# Antibody swaps against a Desulfobotulus PilZ domain-containing protein

This site mixes exposed hydrophobic side chains with clusters of charge. A binder has to cover the former while accommodating the latter, largely on loops. The target is a PilZ domain-containing protein from Desulfobotulus, possibly a single domain of it, and the binder is an antibody Fv.

Target sequence: MIQTKNPAEKRRFPFRPETRNLIHFTVLGEEGAITMQGMGRTLNISLGGVLLEIHAPVPEGKKVQLSMGMGDDVLDLDAVVAHARPSGKNTIYAGLSFLPMTGPKAKLLSLFIEQFESE

Starting design: VH: QVQLVQSGAEVKKPGSSVKVSCKASGGTFSDLNIGWVRQAPGQGLEWMGVIDLADGKTDYPQRFQGRVTITADESTATAYMELRSLRSDDTAVYYCARVRVISDYEPLLDYWGQGTLVTVSS VL: DIQMTQSPSSLSASVGDRVTITCRASDMIDDDLNWYQHKPGEAPKLLIYSAFILQTGVPSRFSGSGSGTDFTLTINNLQPEDFATYYCQQTYDSELSFGGGTKVEIK

Folding the sequences together gives this model.
């Protein structure tokens, strides 16, 4: 058996993460009770859903409310946890599927996606 | 859209230095980090270091520490990479790129300049 | 230092094929791996970060998988514009080392 030793602690990239991709989420339980809330980091987003990095486990199937800001606009969306997996670092990658939304809300989401992708 | 435009090709002698520029246009300049990557003929990509245009903070890999200096002019959103004591194996295309840190101190290079060929020959 | 080993170094494929490229790290790097596409005469292009997250604008026929030391880039339904050299990059430490590249050529 070959043993590999870590000779020294790895020096991580020293620049801090962006904060513009942070969004607020609220996990809902029975009868709309809040079971968890916090800030998640948007990793990607489409008209159908969003991939968040969060710091606590979230059960698949739970309803989640999202609040997304961009400049002067705030977009509130409802979603369901479609899947969740651990990252390689004390975080969870949670895939959220958006619930049906109104035409005006879908248009705002499209504008939000366009801005997120251009920056 | 952010665009990165690099200075033109250079021919240098061994022992000299080269300074390549990378001008950012469009977008929000104070949010930019500019990294440098090179590729020698027939070789892969090699990381050279990064600068934060807002405050001039830099970070270099061990291989280039002491031989490369990355600087910035905040007023023009231009980064510069200077490589000293050139040798023939420094012949390469040098790219600048926007470095984003999306999550947990993990960088990515999502937008690249067109490249600058630096040839080092006697 | 973390060494990134790609295999194969080159491969030939036809339009419509499924192509698989492997990247192996010499140390555990969690999910800290990016994939880039590079065509001659052009700048490199980011495809995937954090091992599996598609960069905006990248077609869904590209996917990444793996964690720890063994990583895979998969291209389904290969298109003419996909013939290029592909590089992995570890982001676990600040050395940000790249793999040696995998050239995908038309058959």
């Amino acid at each position: 058996m070959i043993q590999t030793k870590n000779p020294a602690e790895k020096r991580r990239f020293p620049f801090r993460p962006e904060t513009r991709n942070l969004i607020h989420f609220t996990v809902l339980g029975e009868e709309g009770a809040i079971t968890m809330q916090g800030m998640g980091r948007t990793l990607n987003i489409s008209l159908g859903g969003v991939l968040l990095e969060i710091h606590a486990p979230v059960p698949e199937g739970k309803k989640v409310q999202l609040s997304m800001g961009m400049g002067d606009d705030v977009l509130d969306l409802d979603a369901v946890v479609a899947h969740a997996r651990p990252s390689g670092k004390n975080t969870i990658y949670a895939g959220l599927s958006f619930l049906p939304m109104t035409g005006p809300k879908a248009k705002l989401l499209s504008l939000f996606i366009e801005q997120f992708e251009s920056e | 859209q952010v665009q990165l435009v690099q200075s033109g090709a250079e021919v240098k002698k061994p022992g000299s230095s080269v300074k390549v520029s990378c001008k950012a246009s469009g977008g929000t300049f104070s949010d930019l980090n500019i990294g440098w990557v090179r590729q020698a003929p027939g070789q892969g990509l090699e990381w050279m270091g990064v600068i934060d245009l807002a405050d001039g903070k830099t970070d270099y890999p061990q291989r280039f520490q002491g031989r490369v200096t990355i600087t910035a002019d905040e007023s023009t959103a231009t980064a510069y990479m200077e490589l000293r004591s050139l040798r023939s194996d420094d012949t390469a295309v040098y790219y600048c790129a926007r470095v984003r840190v999306i999550s947990d101190y993990e960088p990515l290079l999502d937008y690249w300049g067109q490249g600058t060929l630096v040839t080092v020959s006697s | 230092d973390i060494q990134m080993t790609q295999s194969p170094s080159s491969l030939s494929a036809s339009v419509g094929d499924r192509v698989t490229i492997t990247c192996r790290a010499s140390d555990m790097i969690d999910d800290d791996l990016n994939w880039y596409q590079h065509k001659p005469g052009e700048a490199p292009k980011l495809l995937i970060y954090s091992a599996f997250i598609l960069q905006t604008g990248v077609p869904s026929r590209f996917s990444g998988s793996g964690s720890g030391t063994d990583f895979t880039l998969t291209i389904n339904n290969l298109q003419p514009e996909d013939f290029a050299t592909y590089y992995c990059q570890q982001t676990y430490d600040s050395e940000l080392s790249f793999g040696g590249g995998t050239k995908v050529e038309i058959k």

Numbering runs sequentially along each chain rather than following an antibody scheme. All structures and binding outcomes here are computed predictions, not measurements.

Initially, the heavy chain gathers around target Phe13 and Phe15, while light-chain aspartates meet target Lys10, Arg12 and Lys89. Each step modifies the best design so far.

## Heavy proline 107 to asparagine

This swap is predicted to be unfavorable for binding. In CDR-H3, the proline rests against target Phe13. With asparagine, the complex cannot be placed reliably, so any explanation is tentative: proline may supply both a nonpolar surface and a backbone restraint. Proline stays.

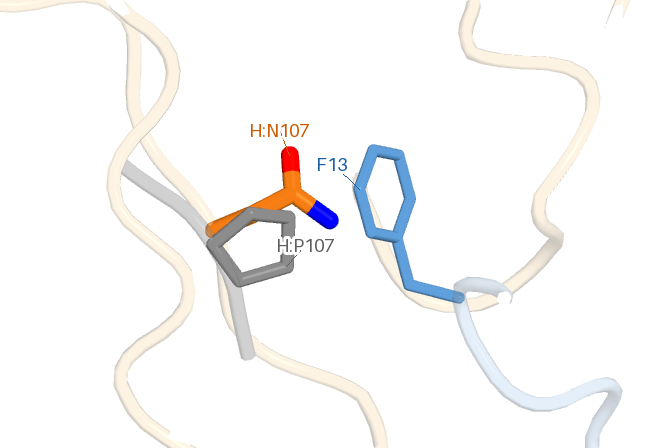
Heavy proline 107 to asparagine beside target Phe13, with the old side chain gray, the new one orange and target residues blue. These views use one predicted model apiece and draw its polar contacts as dashes; the text follows the consensus of the predictions, so the two can differ.

## Heavy arginine 98 to lysine

The lysine form is expected to grip the target less tightly. Arg98, at the base of CDR-H3, only grazes target Glu119, yet replacing it leaves the binding geometry uncertain. So faint a contact does not explain the result, and arginine is retained.

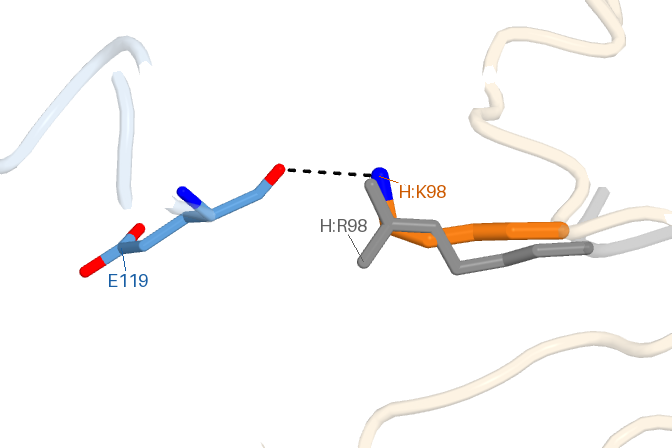
Heavy arginine 98 to lysine, with target Glu119.

## Heavy serine 103 to aspartate

With aspartate at this CDR-H3 position, predicted binding worsens. The serine hydrogen-bonds to target Glu53, while the variant yields no dependable arrangement. Replacing a hydroxyl with a negative charge beside a glutamate plausibly causes repulsion. The swap is dropped.

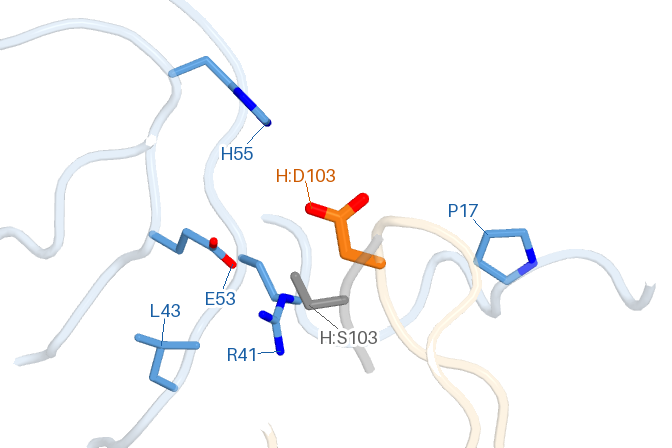
Heavy serine 103 to aspartate, with target Pro17, Arg41, Leu43, Glu53 and His55.

## Heavy glutamate 106 to serine

This variant's modelled grip is far tighter than before. The CDR-H3 glutamate lies against target Lys89 and forms a salt bridge, whereas serine makes no lasting contact. Elsewhere, heavy Arg100 gains a hydrogen bond to the target Phe116 backbone, and heavy Asp104 approaches the similarly charged target Glu53.

The lost bridge cannot explain the gain. Perhaps a small neutral residue lets the loop settle better, especially as light Asp32 already pairs with target Lys89. This becomes the best design so far.

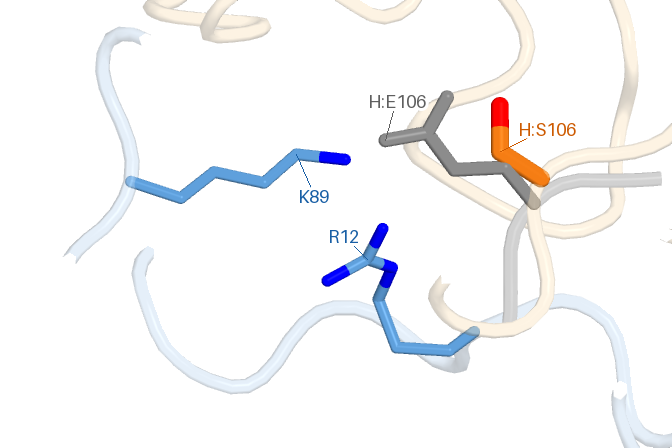
Heavy glutamate 106 to serine, with target Arg12 and Lys89.

## Heavy tyrosine 105 to isoleucine

Incorporating isoleucine is predicted to reduce affinity. The CDR-H3 tyrosine covers target Phe15, Arg16 and Pro17; isoleucine merely brushes a different patch, target Lys89 and Tyr93. A short branched chain seems a poor substitute for a broad ring, which stays.

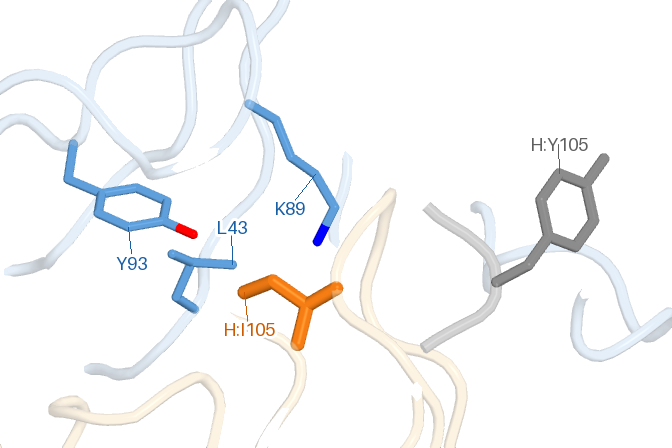
Heavy tyrosine 105 to isoleucine, with the old binder laid onto the new pose and target Leu43, Lys89 and Tyr93 drawn.

## Heavy proline 107 to leucine

The computed effect on binding is unfavorable. Leucine keeps the contact with target Phe13, but heavy Tyr105 shifts from target Phe15 to Arg12. Heavy Arg100 loses its bond to the target Phe116 backbone and, with heavy Arg98, nears the positive target Arg20. Since polar and nonpolar replacements both rank lower, proline probably helps shape the loop. It is kept.

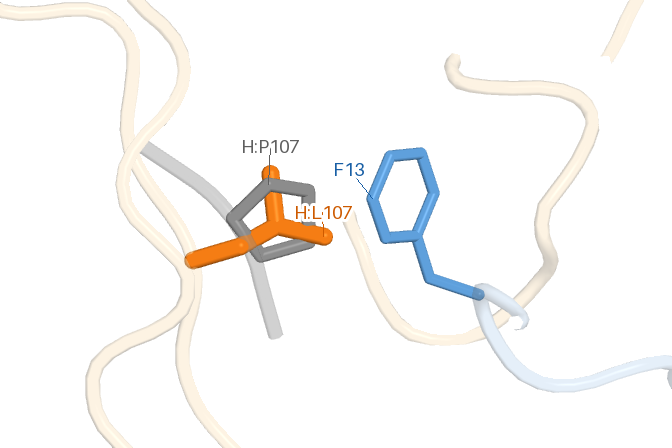
Heavy proline 107 to leucine, with target Phe13.

## Heavy arginine 100 to lysine

The lysine form holds the target less tightly in the prediction. It preserves this CDR-H3 residue's bond to the target Phe116 backbone and its packing against Glu119. However, it loses the salt bridge to target Glu18 and the bond to the Glu119 backbone, and gains elsewhere do not compensate. Arginine's forked tip likely serves more partners at once, and it remains.

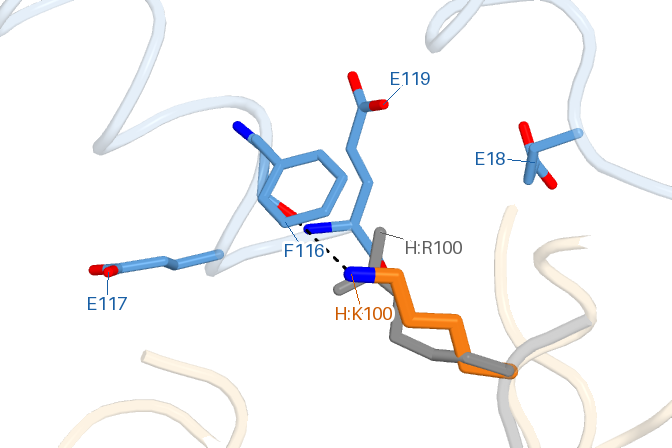
Heavy arginine 100 to lysine, with target Glu18, Phe116, Glu117 and Glu119.

## Heavy valine 99 to methionine and light serine 50 to aspartate

Predicted binding worsens sharply with this pair. Methionine in CDR-H3 meets target Phe13, as valine does. In CDR-L2, aspartate trades a glancing contact with target Tyr93 for a salt bridge to Lys89. Heavy Arg98 gains a bond to the target Glu119 backbone, but those from heavy Arg100 to target Phe116 and light Thr56 to target Glu117 disappear. Neither swap can be blamed alone, and both are discarded.

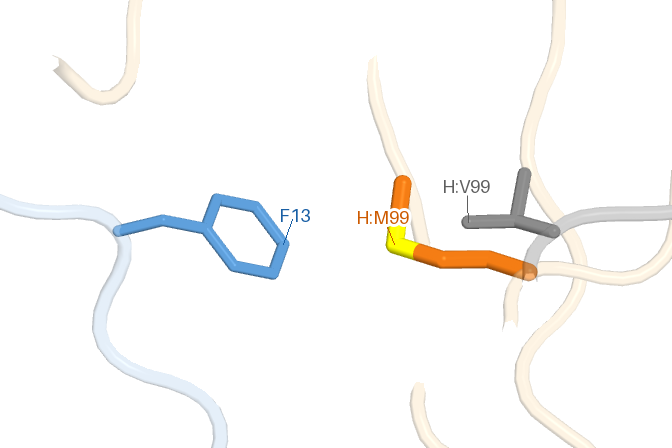
Heavy valine 99 to methionine, with target Phe13.

## Heavy isoleucine 102 to serine and heavy serine 103 to glycine

This variant's expected grip is much looser. In CDR-H3, Ile102 leans on target Leu43 and bonds through its backbone to target Asn21, while Ser103 bonds to target Glu53. Afterwards, no trustworthy pose emerges. Lost packing and added flexibility could both contribute, but the swaps are not tested separately. Neither is kept.

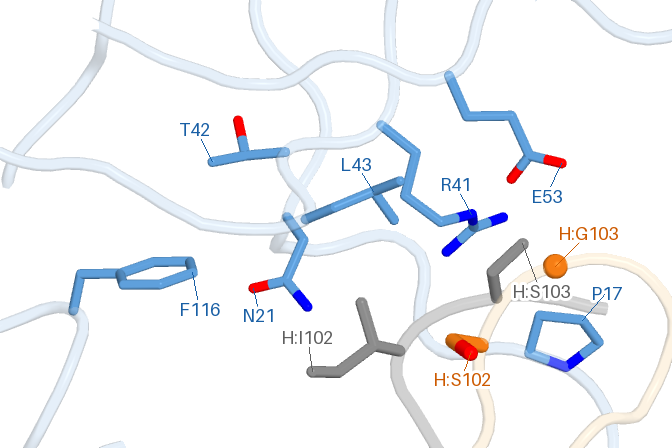
Heavy isoleucine 102 to serine and serine 103 to glycine, with target Pro17, Asn21, Arg41, Leu43, Glu53 and Phe116 among the residues drawn.

## Light aspartate 30 to tyrosine

Introducing tyrosine should boost affinity, according to the prediction. The CDR-L1 aspartate touches target Lys89 without a salt bridge; tyrosine spreads across both Gly88 and Lys89. The close approach of heavy Asp104 to target Glu53 also disappears. A flat ring probably suits the exposed glycine and the lysine's hydrocarbon stem. Tyrosine is carried forward.

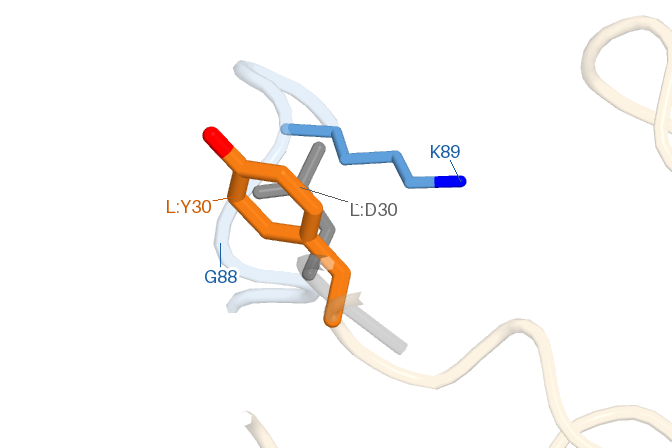
Light aspartate 30 to tyrosine, with target Gly88 and Lys89.

## Light aspartate 31 to valine and light leucine 54 to isoleucine

Together these are about neutral for predicted binding. In CDR-L1, valine gives up a salt bridge to target Arg85 and a hydrogen bond to Tyr93, packing against that tyrosine instead. In CDR-L2, either side chain just skims target Asn44. Packing may offset the lost polar contacts, but the best design so far is unchanged.

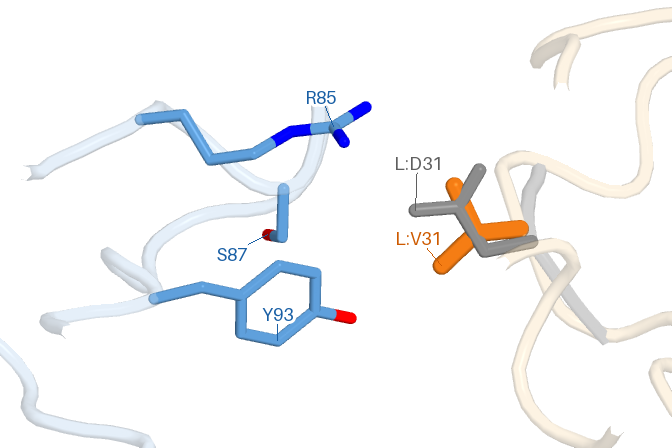
Light aspartate 31 to valine, with target Arg85, Ser87 and Tyr93.

## Heavy alanine 54 to arginine and heavy aspartate 110 to asparagine

This form is modelled to grip more tightly. Neither original residue has a persistent target contact. The CDR-H2 arginine sits near the similarly charged target Arg16, while the CDR-H3 asparagine bonds to the backbone of Glu119, the target's last residue.

Heavy Arg98 now forms a salt bridge with that glutamate, and heavy Ser30 reaches both it and target Arg20. Losses include heavy Asp31's bridge to target Arg20 and heavy Ser103's bond to target Glu53. Removing a negative charge near the acidic terminus may help, though neither swap is isolated. Both are adopted.

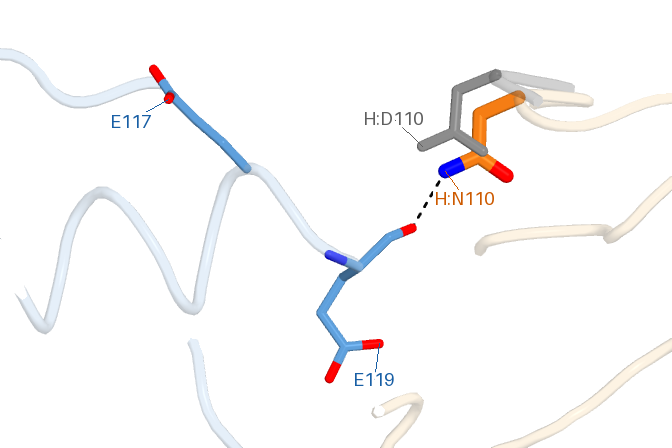
Heavy aspartate 110 to asparagine, with target Glu117 and Glu119.

## Heavy lysine 57 to arginine and heavy aspartate 59 to phenylalanine

With these CDR-H2 swaps, computed binding declines. Lys57 bonds to the target Pro14 backbone and lies on Phe15; arginine instead approaches the positive target Arg16. Phenylalanine reaches target Phe13 but forfeits aspartate's bridge to Arg11 and contact with Pro14. Heavy Asp52 and Asp55 gain bridges to target Arg16, apparently too little compensation. The pair is set aside.

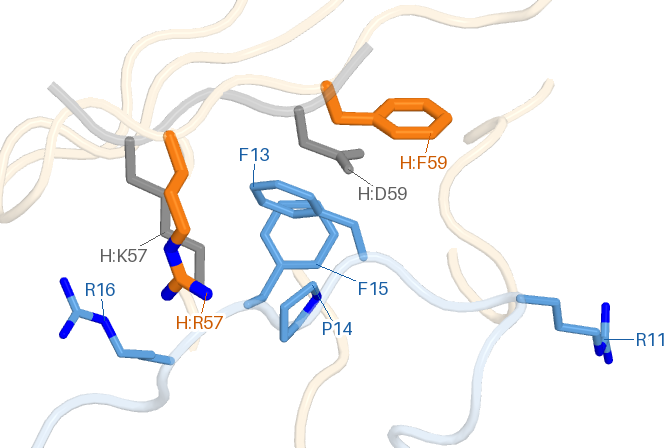
Heavy lysine 57 to arginine and aspartate 59 to phenylalanine, with target Arg11, Phe13, Pro14, Phe15 and Arg16.

## Light leucine 96 to threonine

The threonine variant's predicted grip is looser. Leucine in CDR-L3 presses against target Phe13, which the shorter, polar threonine no longer holds. Heavy Asp104 gains a bridge to target Arg12, while heavy Ser30 and Lys57 lose hydrogen bonds. Nonpolar cover for the ring appears valuable, so leucine stays.

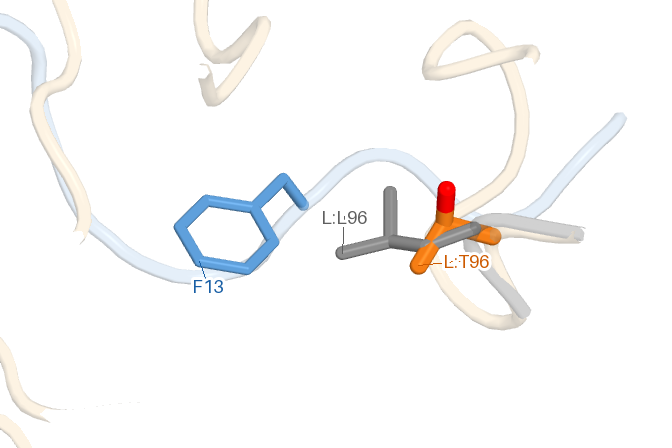
Light leucine 96 to threonine, with target Phe13.

## The resulting design

The overall best combines heavy Arg54, Ser106 and Asn110 with light Tyr30. Its interface is confidently modelled, and its predicted binding is far better than the starting design's.

Final design: VH: QVQLVQSGAEVKKPGSSVKVSCKASGGTFSDLNIGWVRQAPGQGLEWMGVIDLRDGKTDYPQRFQGRVTITADESTATAYMELRSLRSDDTAVYYCARVRVISDYSPLLNYWGQGTLVTVSS VL: DIQMTQSPSSLSASVGDRVTITCRASDMIYDDLNWYQHKPGEAPKLLIYSAFILQTGVPSRFSGSGSGTDFTLTINNLQPEDFATYYCQQTYDSELSFGGGTKVEIK

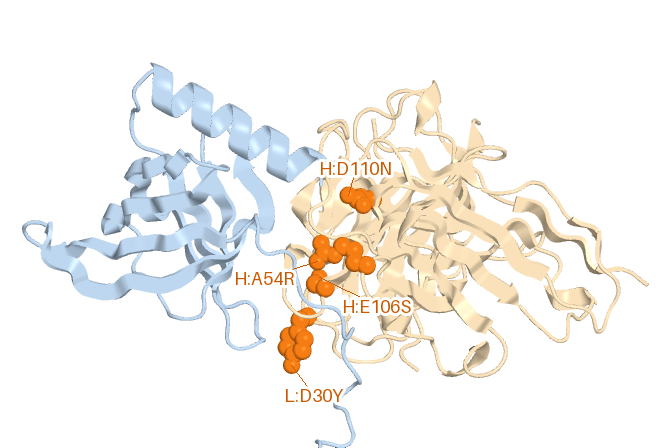
The whole final complex, with the target pale blue, the binder pale orange and side chains that differ from the start as orange spheres.

## What this target wants

The predictions favor nonpolar cover for target Phe13, supplied by heavy Val50, Val99, Val101 and Pro107 and light Leu96. In CDR-H3, they favor keeping proline at 107, an aromatic ring at 105 and the Ile102–Ser103 pair. Arginine outperforms lysine at heavy 98 and 100, which end up facing target Glu119 and Glu18.

Acidic residues at light 27 and 32 and heavy 59 meet the target's basic groups throughout, although their individual value is untested. Near target Lys89, the predictions prefer a small neutral residue at heavy 106 and tyrosine at light 30. Heavy Arg54 and Asn110 are supported only as a pair.

They disfavor aspartate at heavy 103 and shrinking the nonpolar side chain at light 96. Nor do they reward salt bridges as such: the standout gain removes one, and several variants that add them rank lower.